Biochemist: The target is a NUMOD4 domain-containing protein from Bacillaceae.

Target sequence: MMIEEQKRMIKGYEGLYEITESGRIYSLSRKRFKVRCNDEYGFHIVKLSKNGETTNHKVFDLWKKAFPNLSESSFKGAKEKIY

Starting antibody Fv, numbered sequentially along each chain: VH: QVQLVQSGAEVKKPGASVKVSCKGSGYTFSKYFMHWVRQAPGQRLEWIGEIYPQYGQTKYNQKFKGRVTLTVDISASTAYMELSSLRSEDTAVYYCARGSEERGTAFDIWGQGTLVTVSS VL: DVVMTQSPLSLPVTPGEPASISCRSSQSVVDEEGRSYLNWYLQKPGQSPQLLIYGASNRDSGVPDRFSGSGSGTDFTLKISRVEAEDVGVYYCMQMFSEELTFGQGTKVEIK

Co-folded model of the target and the binder:
Amino acid sequence: MMIEEQKRMIKGYEGLYEITESGRIYSLSRKRFKVRCNDEYGFHIVKLSKNGETTNHKVFDLWKKAFPNLSESSFKGAKEKIY
Amino acid sequence: QVQLVQSGAEVKKPGASVKVSCKGSGYTFSKYFMHWVRQAPGQRLEWIGEIYPQYGQTKYNQKFKGRVTLTVDISASTAYMELSSLRSEDTAVYYCARGSEERGTAFDIWGQGTLVTVSS
Amino acid sequence: DVVMTQSPLSLPVTPGEPASISCRSSQSVVDEEGRSYLNWYLQKPGQSPQLLIYGASNRDSGVPDRFSGSGSGTDFTLKISRVEAEDVGVYYCMQMFSEELTFGQGTKVEIK
Repeated sequence: MMIEEQKRMIKGYEGLYEITESGRIYSLSRKRFKVRCNDEYGFHIVKLSKNGETTNHKVFDLWKKAFPNLSESSFKGAKEKIY
Repeated sequence: QVQLVQSGAEVKKPGASVKVSCKGSGYTFSKYFMHWVRQAPGQRLEWIGEIYPQYGQTKYNQKFKGRVTLTVDISASTAYMELSSLRSEDTAVYYCARGSEERGTAFDIWGQGTLVTVSS
Repeated sequence: DVVMTQSPLSLPVTPGEPASISCRSSQSVVDEEGRSYLNWYLQKPGQSPQLLIYGASNRDSGVPDRFSGSGSGTDFTLKISRVEAEDVGVYYCMQMFSEELTFGQGTKVEIK
């Protein structure tokens, strides 16, 4: 049985994207979690679209703003770019 | 254990409105899209619209825009579809269906359906 | 709107034999990451639809492995390797790629 986690809106992207306690990005327009290489945690930087424009964001920064009271150990995504 | 239970059948006259309810249980109601779909006799399934309960954000099939309103009552875990200016062509079974969160999936749980009959 | 076209619309089958249903979309329902927004549902007589396949090829929990989905882009197929009596009903494909979600016409599978 899958355990539900909380999702919170991403500031500046209200109604468009949410981020979970573990660092997954949910797209309301696609009704699914974003992935990279079939991995919901597969990106350090995510492209988010608003008003037809795409902007890069560090996922960890989005996460810290959405969940300022969670331990960083809760974040399962990439905190830094991996070359 | 996850269930969607809809309100009972309705008989309406042309020009009236109908409001169908859909109560969800066994899951966190606010975190899943709720969709509405209808099926007229002998016809295909037809998507009416969707609502994301957390924000009350809706999208509608343009065929119904202006006549349909989707709302929710999160404290009651209940979604509502109201269709106004009813015509005989609106006679159909109306379903609510939960959108899955995972991997771009589909409507994983459906209500039992509500027959709406529009006749003079 | 994305138009979904199923064939055949009626499919009489003998129990134990295979069945195959085609679904074609008027435009691609696959995103830039290769994910298909194509689902299959079964509506048994007198029942609500139930999910069989999501993402073109993934069986929902509890769906027997005799059901399989395949396809990409605009052409999709649902196969039943050996039809059982409980498989009778109307099968629908649906796309969730566009903002307005659309279903195929349905394929009625019945025992002959």

Structural biologist: All the structures and binding effects here are computed predictions, not measurements.

Biochemist: What does heavy-chain R103P do in CDR-H3?

Structural biologist: The arginine has no lasting contact with the target. Even so, predicted affinity falls, and the candidate cannot be placed reliably. Proline restricts the backbone and may distort the loop, but the contacts offer no explanation.

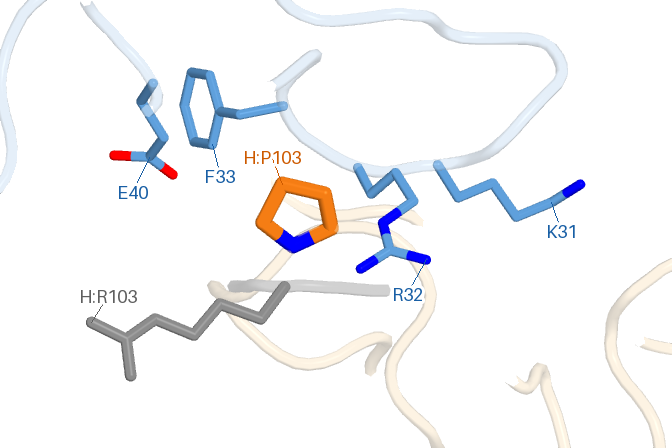
Heavy-chain R103P is overlaid on the earlier pose near target K31, R32, F33 and E40, with the old side chain gray, the new one orange and target residues blue. Each close-up shows one of several predicted models, with close polar atoms joined by dashes; the description keeps to bonds found in a majority of the models.

Biochemist: And heavy-chain F33W, in CDR-H1?

Structural biologist: The phenylalanine rests against target Y26, L28 and K31. Predicted affinity stays about level. Tryptophan keeps target L28 and K31 but loses Y26, so a larger ring seems to fit without adding anything. The starting design remains the current lead.

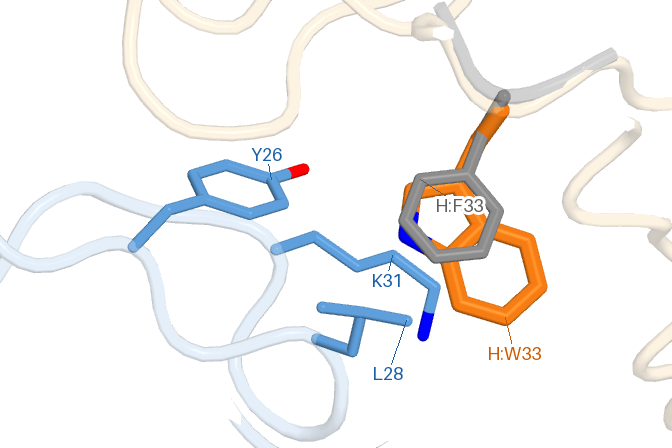
Heavy-chain F33W is shown with target Y26, L28 and K31.

Biochemist: What about heavy-chain T28K in the same loop?

Structural biologist: The threonine hydrogen-bonds to target E4. The change is expected to make little difference. Lysine lies against E4 and bonds to it through its own backbone, but forms no salt bridge, which may be why the added charge earns nothing.

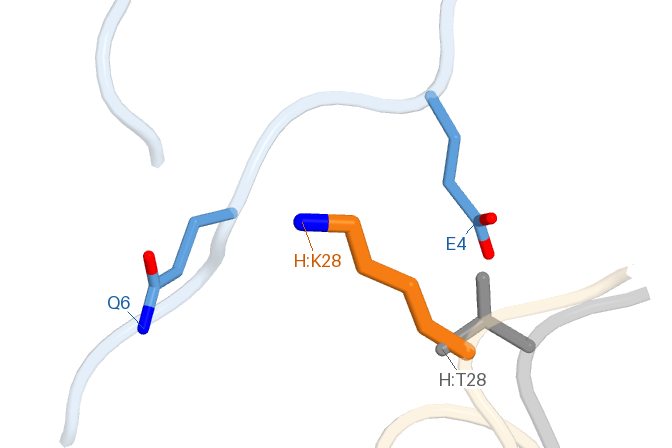
Heavy-chain T28K appears beside target E4 and Q6.

Biochemist: How does heavy-chain G104S fare?

Structural biologist: This CDR-H3 glycine only grazes target K31 and R32. Predicted affinity is essentially unchanged. Serine finds no consistent partner on the target, so its hydroxyl apparently goes unused.

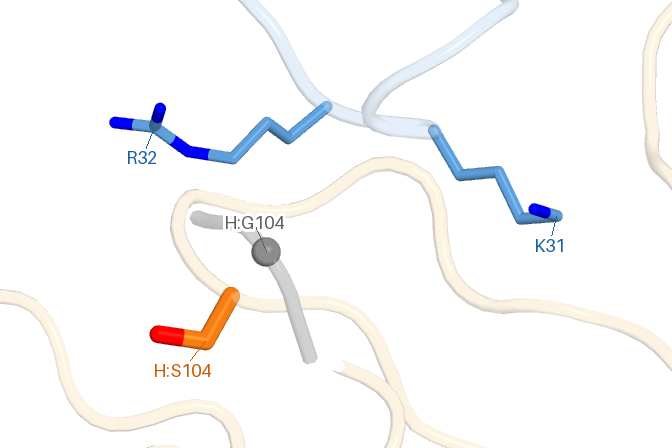
Heavy-chain G104S is drawn with target K31 and R32.

Biochemist: Suppose heavy-chain F33Y comes with heavy-chain Y55F.

Structural biologist: Heavy-chain F33 contacts target Y26, L28 and K31, while Y55, in CDR-H2, touches target M9, E18 and L28 and hydrogen-bonds to E18. The pair is expected to hurt, and no dependable bound arrangement emerges. Removing the hydroxyl that bonds to E18 is a plausible cause, though the two changes cannot be separated.

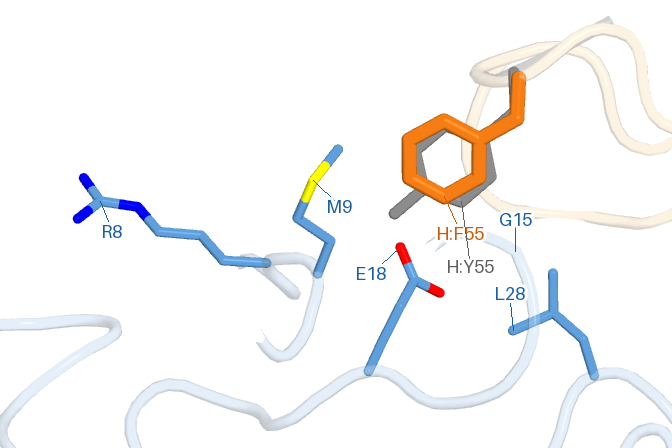
Heavy-chain Y55F is overlaid on the earlier pose near target M9, G15, E18 and L28.

Biochemist: What happens with heavy-chain Q57L plus light-chain Y37S?

Structural biologist: The CDR-H2 glutamine touches target G15 and hydrogen-bonds to its backbone. The CDR-L1 tyrosine lies against target R30 and R32, bonding to R32. Predicted affinity holds roughly steady. Leucine still touches G15, serine hardly reaches R32, and a new salt bridge from light-chain E32 to target R30 may offset the losses. Neither change is kept.

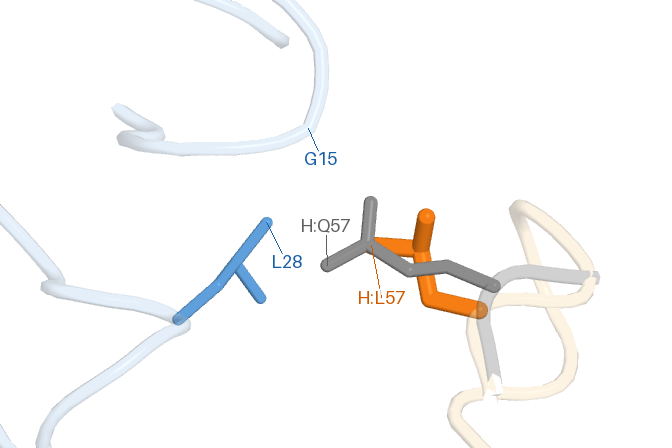
Heavy-chain Q57L is shown with target G15 and L28.

Biochemist: And light-chain Y37S with heavy-chain R103W?

Structural biologist: The tyrosine again starts against target R30 and R32, and the heavy-chain arginine has no regular partner. Predicted affinity falls, leaving the binding geometry uncertain. Since Y37S is tolerated alongside Q57L, suspicion rests on the bulky tryptophan, although this candidate does not isolate it.

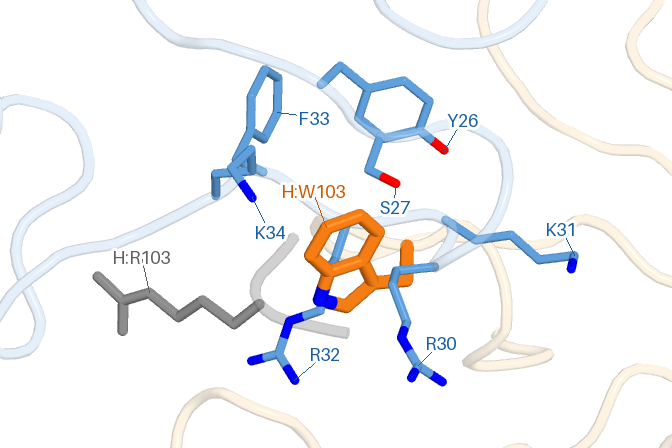
Heavy-chain R103W is overlaid on the earlier pose near target Y26, R30, K31, R32 and F33.

Biochemist: What does heavy-chain Y52V do?

Structural biologist: This CDR-H2 tyrosine hydrogen-bonds to target K7 and E18 and nestles against E18, Y26 and L28. Valine is expected to hurt. There is no trustworthy structure to inspect, but a short side chain without a hydroxyl probably cannot replace those interactions.

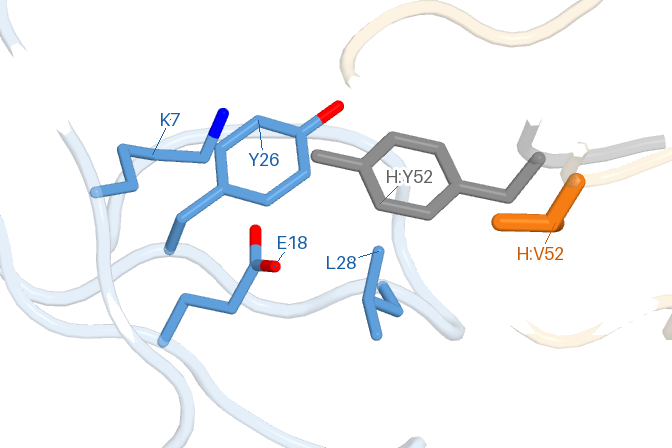
Heavy-chain Y52V appears among target K7, E18, Y26 and L28.

Biochemist: How about heavy-chain F33V and E101D together?

Structural biologist: The phenylalanine covers target Y26, L28 and K31, and the CDR-H3 glutamate makes a salt bridge with target K7 and touches target F33. Predicted affinity falls, with no convincing placement. Both side chains shrink, so either might lose its reach. The starting design is still the current lead.

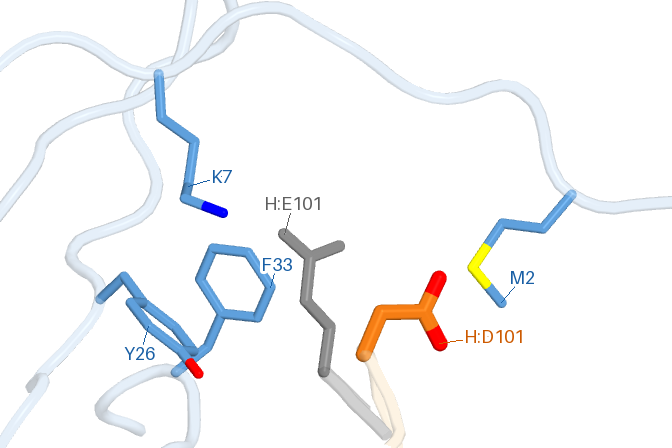
Heavy-chain E101D is overlaid on the earlier pose near target M2, K7, Y26 and F33.

Biochemist: What about heavy-chain E101M with E102N?

Structural biologist: Heavy-chain E101 has those contacts with target K7 and F33, while E102 touches target M2 and forms a salt bridge with target R24. Predicted affinity rises, and this candidate becomes the current lead. Methionine lies against target K7, Y26 and F33; asparagine keeps M2 and hydrogen-bonds to R24. Nonpolar contact may suit this partly aromatic patch better than charges that must shed water, but the credit belongs to the pair.

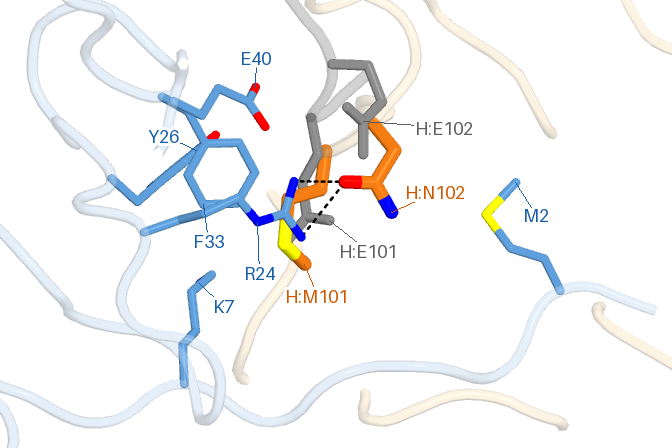
Heavy-chain E101M and E102N are shown with target M2, K7, R24, Y26 and F33.

Biochemist: On that background, what does heavy-chain T105G do?

Structural biologist: In the current lead, this CDR-H3 threonine presses against target K31 and R32. Predicted affinity rises sharply, and the change is carried forward. Glycine only brushes target K31, but heavy-chain H35 now contacts that lysine, the heavy-chain G104 backbone bonds to target R32, and light-chain D31 forms a salt bridge with target R30. Removing the side chain probably lets the surrounding loops settle against this basic stretch.

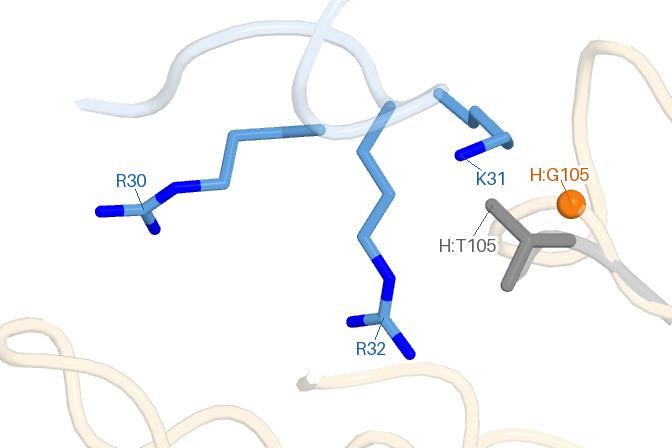
Heavy-chain T105G is drawn with target R30, K31 and R32.

Biochemist: And heavy-chain K31L with heavy-chain F33Y?

Structural biologist: The CDR-H1 lysine touches and hydrogen-bonds to target K7 and makes a salt bridge with target E18. The phenylalanine still meets target Y26, L28 and K31. Together the changes are expected to help, and both join the current lead. Leucine keeps a backbone bond to K7 and rests against target E4 and Q6. Tyrosine contacts target L28 and K31, adding a hydrogen bond to the L28 backbone. Either could contribute, and the earlier fall with F33Y and Y55F suggests that context matters.

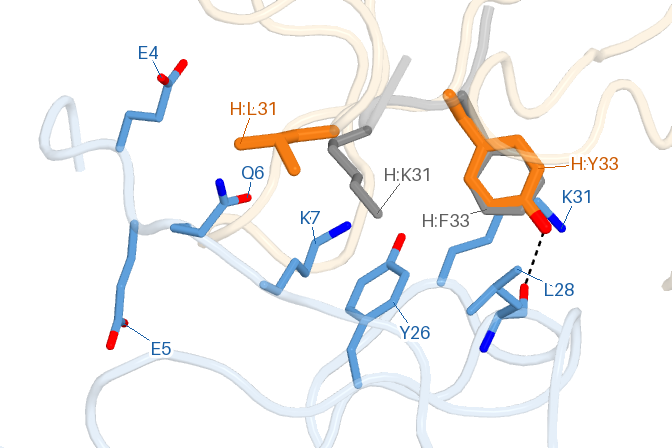
Heavy-chain K31L and F33Y appear with target E4, Q6, K7, Y26, L28 and K31.

Biochemist: What comes of heavy-chain Y27E plus E50D?

Structural biologist: The CDR-H1 tyrosine just skims target E4, and the CDR-H2 glutamate forms a salt bridge with target K31. Predicted affinity falls steeply. Aspartate preserves the bridge, but the new glutamate finds no stable partner, and heavy-chain T28 and L31 lose their hold on target E4. Charge repulsion or a reshaped CDR-H1 could be responsible, though a cost from the shorter aspartate remains possible.

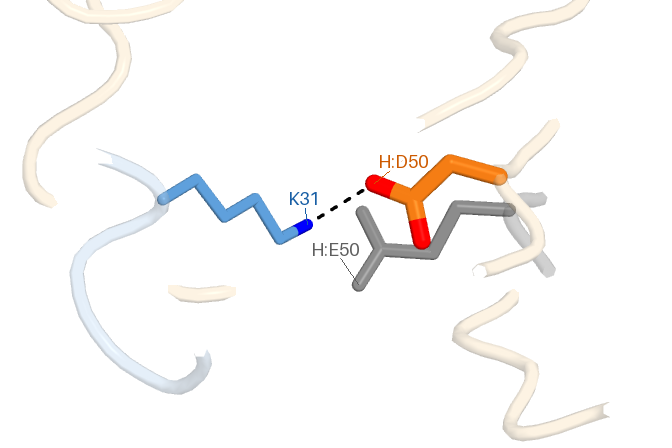
Heavy-chain E50D is shown beside target K31.

Biochemist: How does heavy-chain Y52R compare with the current lead?

Structural biologist: Here the tyrosine hydrogen-bonds to target K7 and E18 and touches E18 and L28. The change is expected to hurt badly. Arginine gains a salt bridge with E18 but puts positive charge near K7, and heavy-chain M101 loses contact with that lysine. Taken with the valine result, this suggests a need for a neutral ring whose hydroxyl can bond to both charged partners.

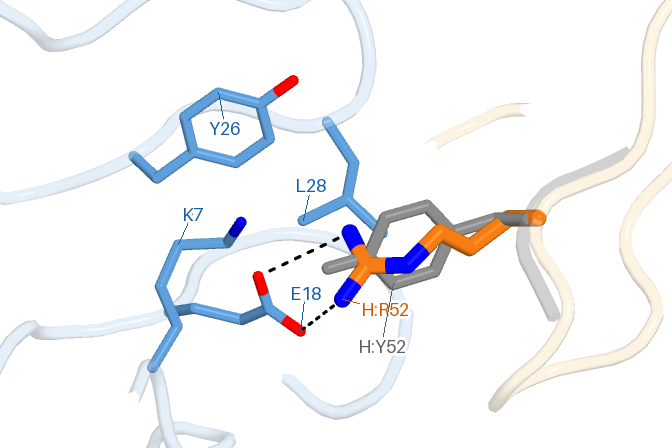
Heavy-chain Y52R is drawn with target K7, E18, Y26 and L28.

Biochemist: What about heavy-chain L31E with Y33W?

Structural biologist: The leucine touches target E4 and Q6 and bonds through its backbone to K7. The tyrosine contacts target L28 and K31 and bonds to the L28 backbone. Predicted affinity falls, so the current lead stands. Tryptophan reproduces the tyrosine's contacts, whereas glutamate keeps Q6 and K7 but loses E4. Heavy-chain T28 also switches from target E4 to Q6. Repulsion between the glutamates is a reasonable guess, without clearing the tryptophan.

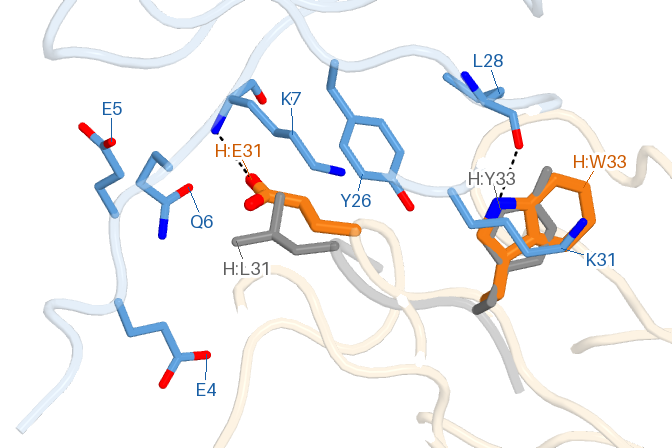
Heavy-chain L31E and Y33W appear with target E4, Q6, K7, Y26, L28 and K31.

Biochemist: Which candidate is best overall?

Structural biologist: The one carrying heavy-chain K31L, F33Y, E101M, E102N and T105G, with the light chain unchanged. Its predicted affinity is far above the starting design's, and its interface is modelled with confidence.

Its sequence: VH: QVQLVQSGAEVKKPGASVKVSCKGSGYTFSLYYMHWVRQAPGQRLEWIGEIYPQYGQTKYNQKFKGRVTLTVDISASTAYMELSSLRSEDTAVYYCARGSMNRGGAFDIWGQGTLVTVSS VL: DVVMTQSPLSLPVTPGEPASISCRSSQSVVDEEGRSYLNWYLQKPGQSPQLLIYGASNRDSGVPDRFSGSGSGTDFTLKISRVEAEDVGVYYCMQMFSEELTFGQGTKVEIK

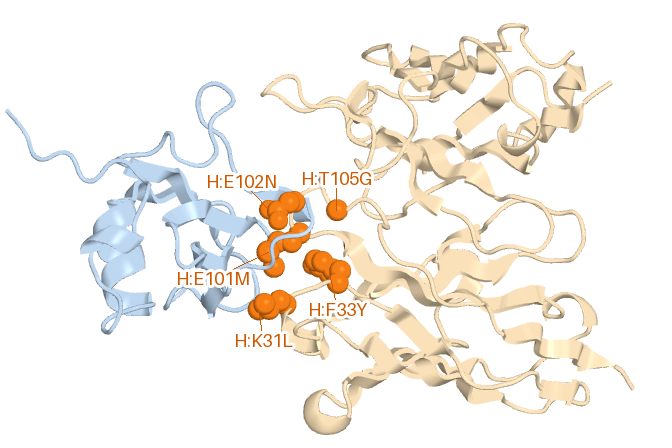
The whole final complex shows the target in pale blue, the binder in pale orange and side chains that differ from the start as orange spheres.

Biochemist: So what does this target want from a binder?

Structural biologist: The predictions favor an aromatic core on the heavy chain: Y52 bonding to target K7 and E18, Y55 bonding to E18, and a ring at position 33 against target L28 and K31. Heavy-chain E50 supplies a countercharge for target K31. Around that core they favor neutral heavy-chain residues, though these come from paired changes: leucine at 31 by target E4 and Q6, methionine at 101 against target K7 and F33, and asparagine at 102 bonding to target R24. The clearest single gain is glycine at heavy-chain 105, which seems to help CDR-H3 and the light-chain CDR-L1 engage target R30 through R32.

They argue against valine or arginine at heavy-chain 52 and proline at heavy-chain 103. Less certainly, they disfavor tryptophan at heavy-chain 103, shortening heavy-chain 33 and 101 together, and acidic side chains at heavy-chain 27 or 31, near target E4.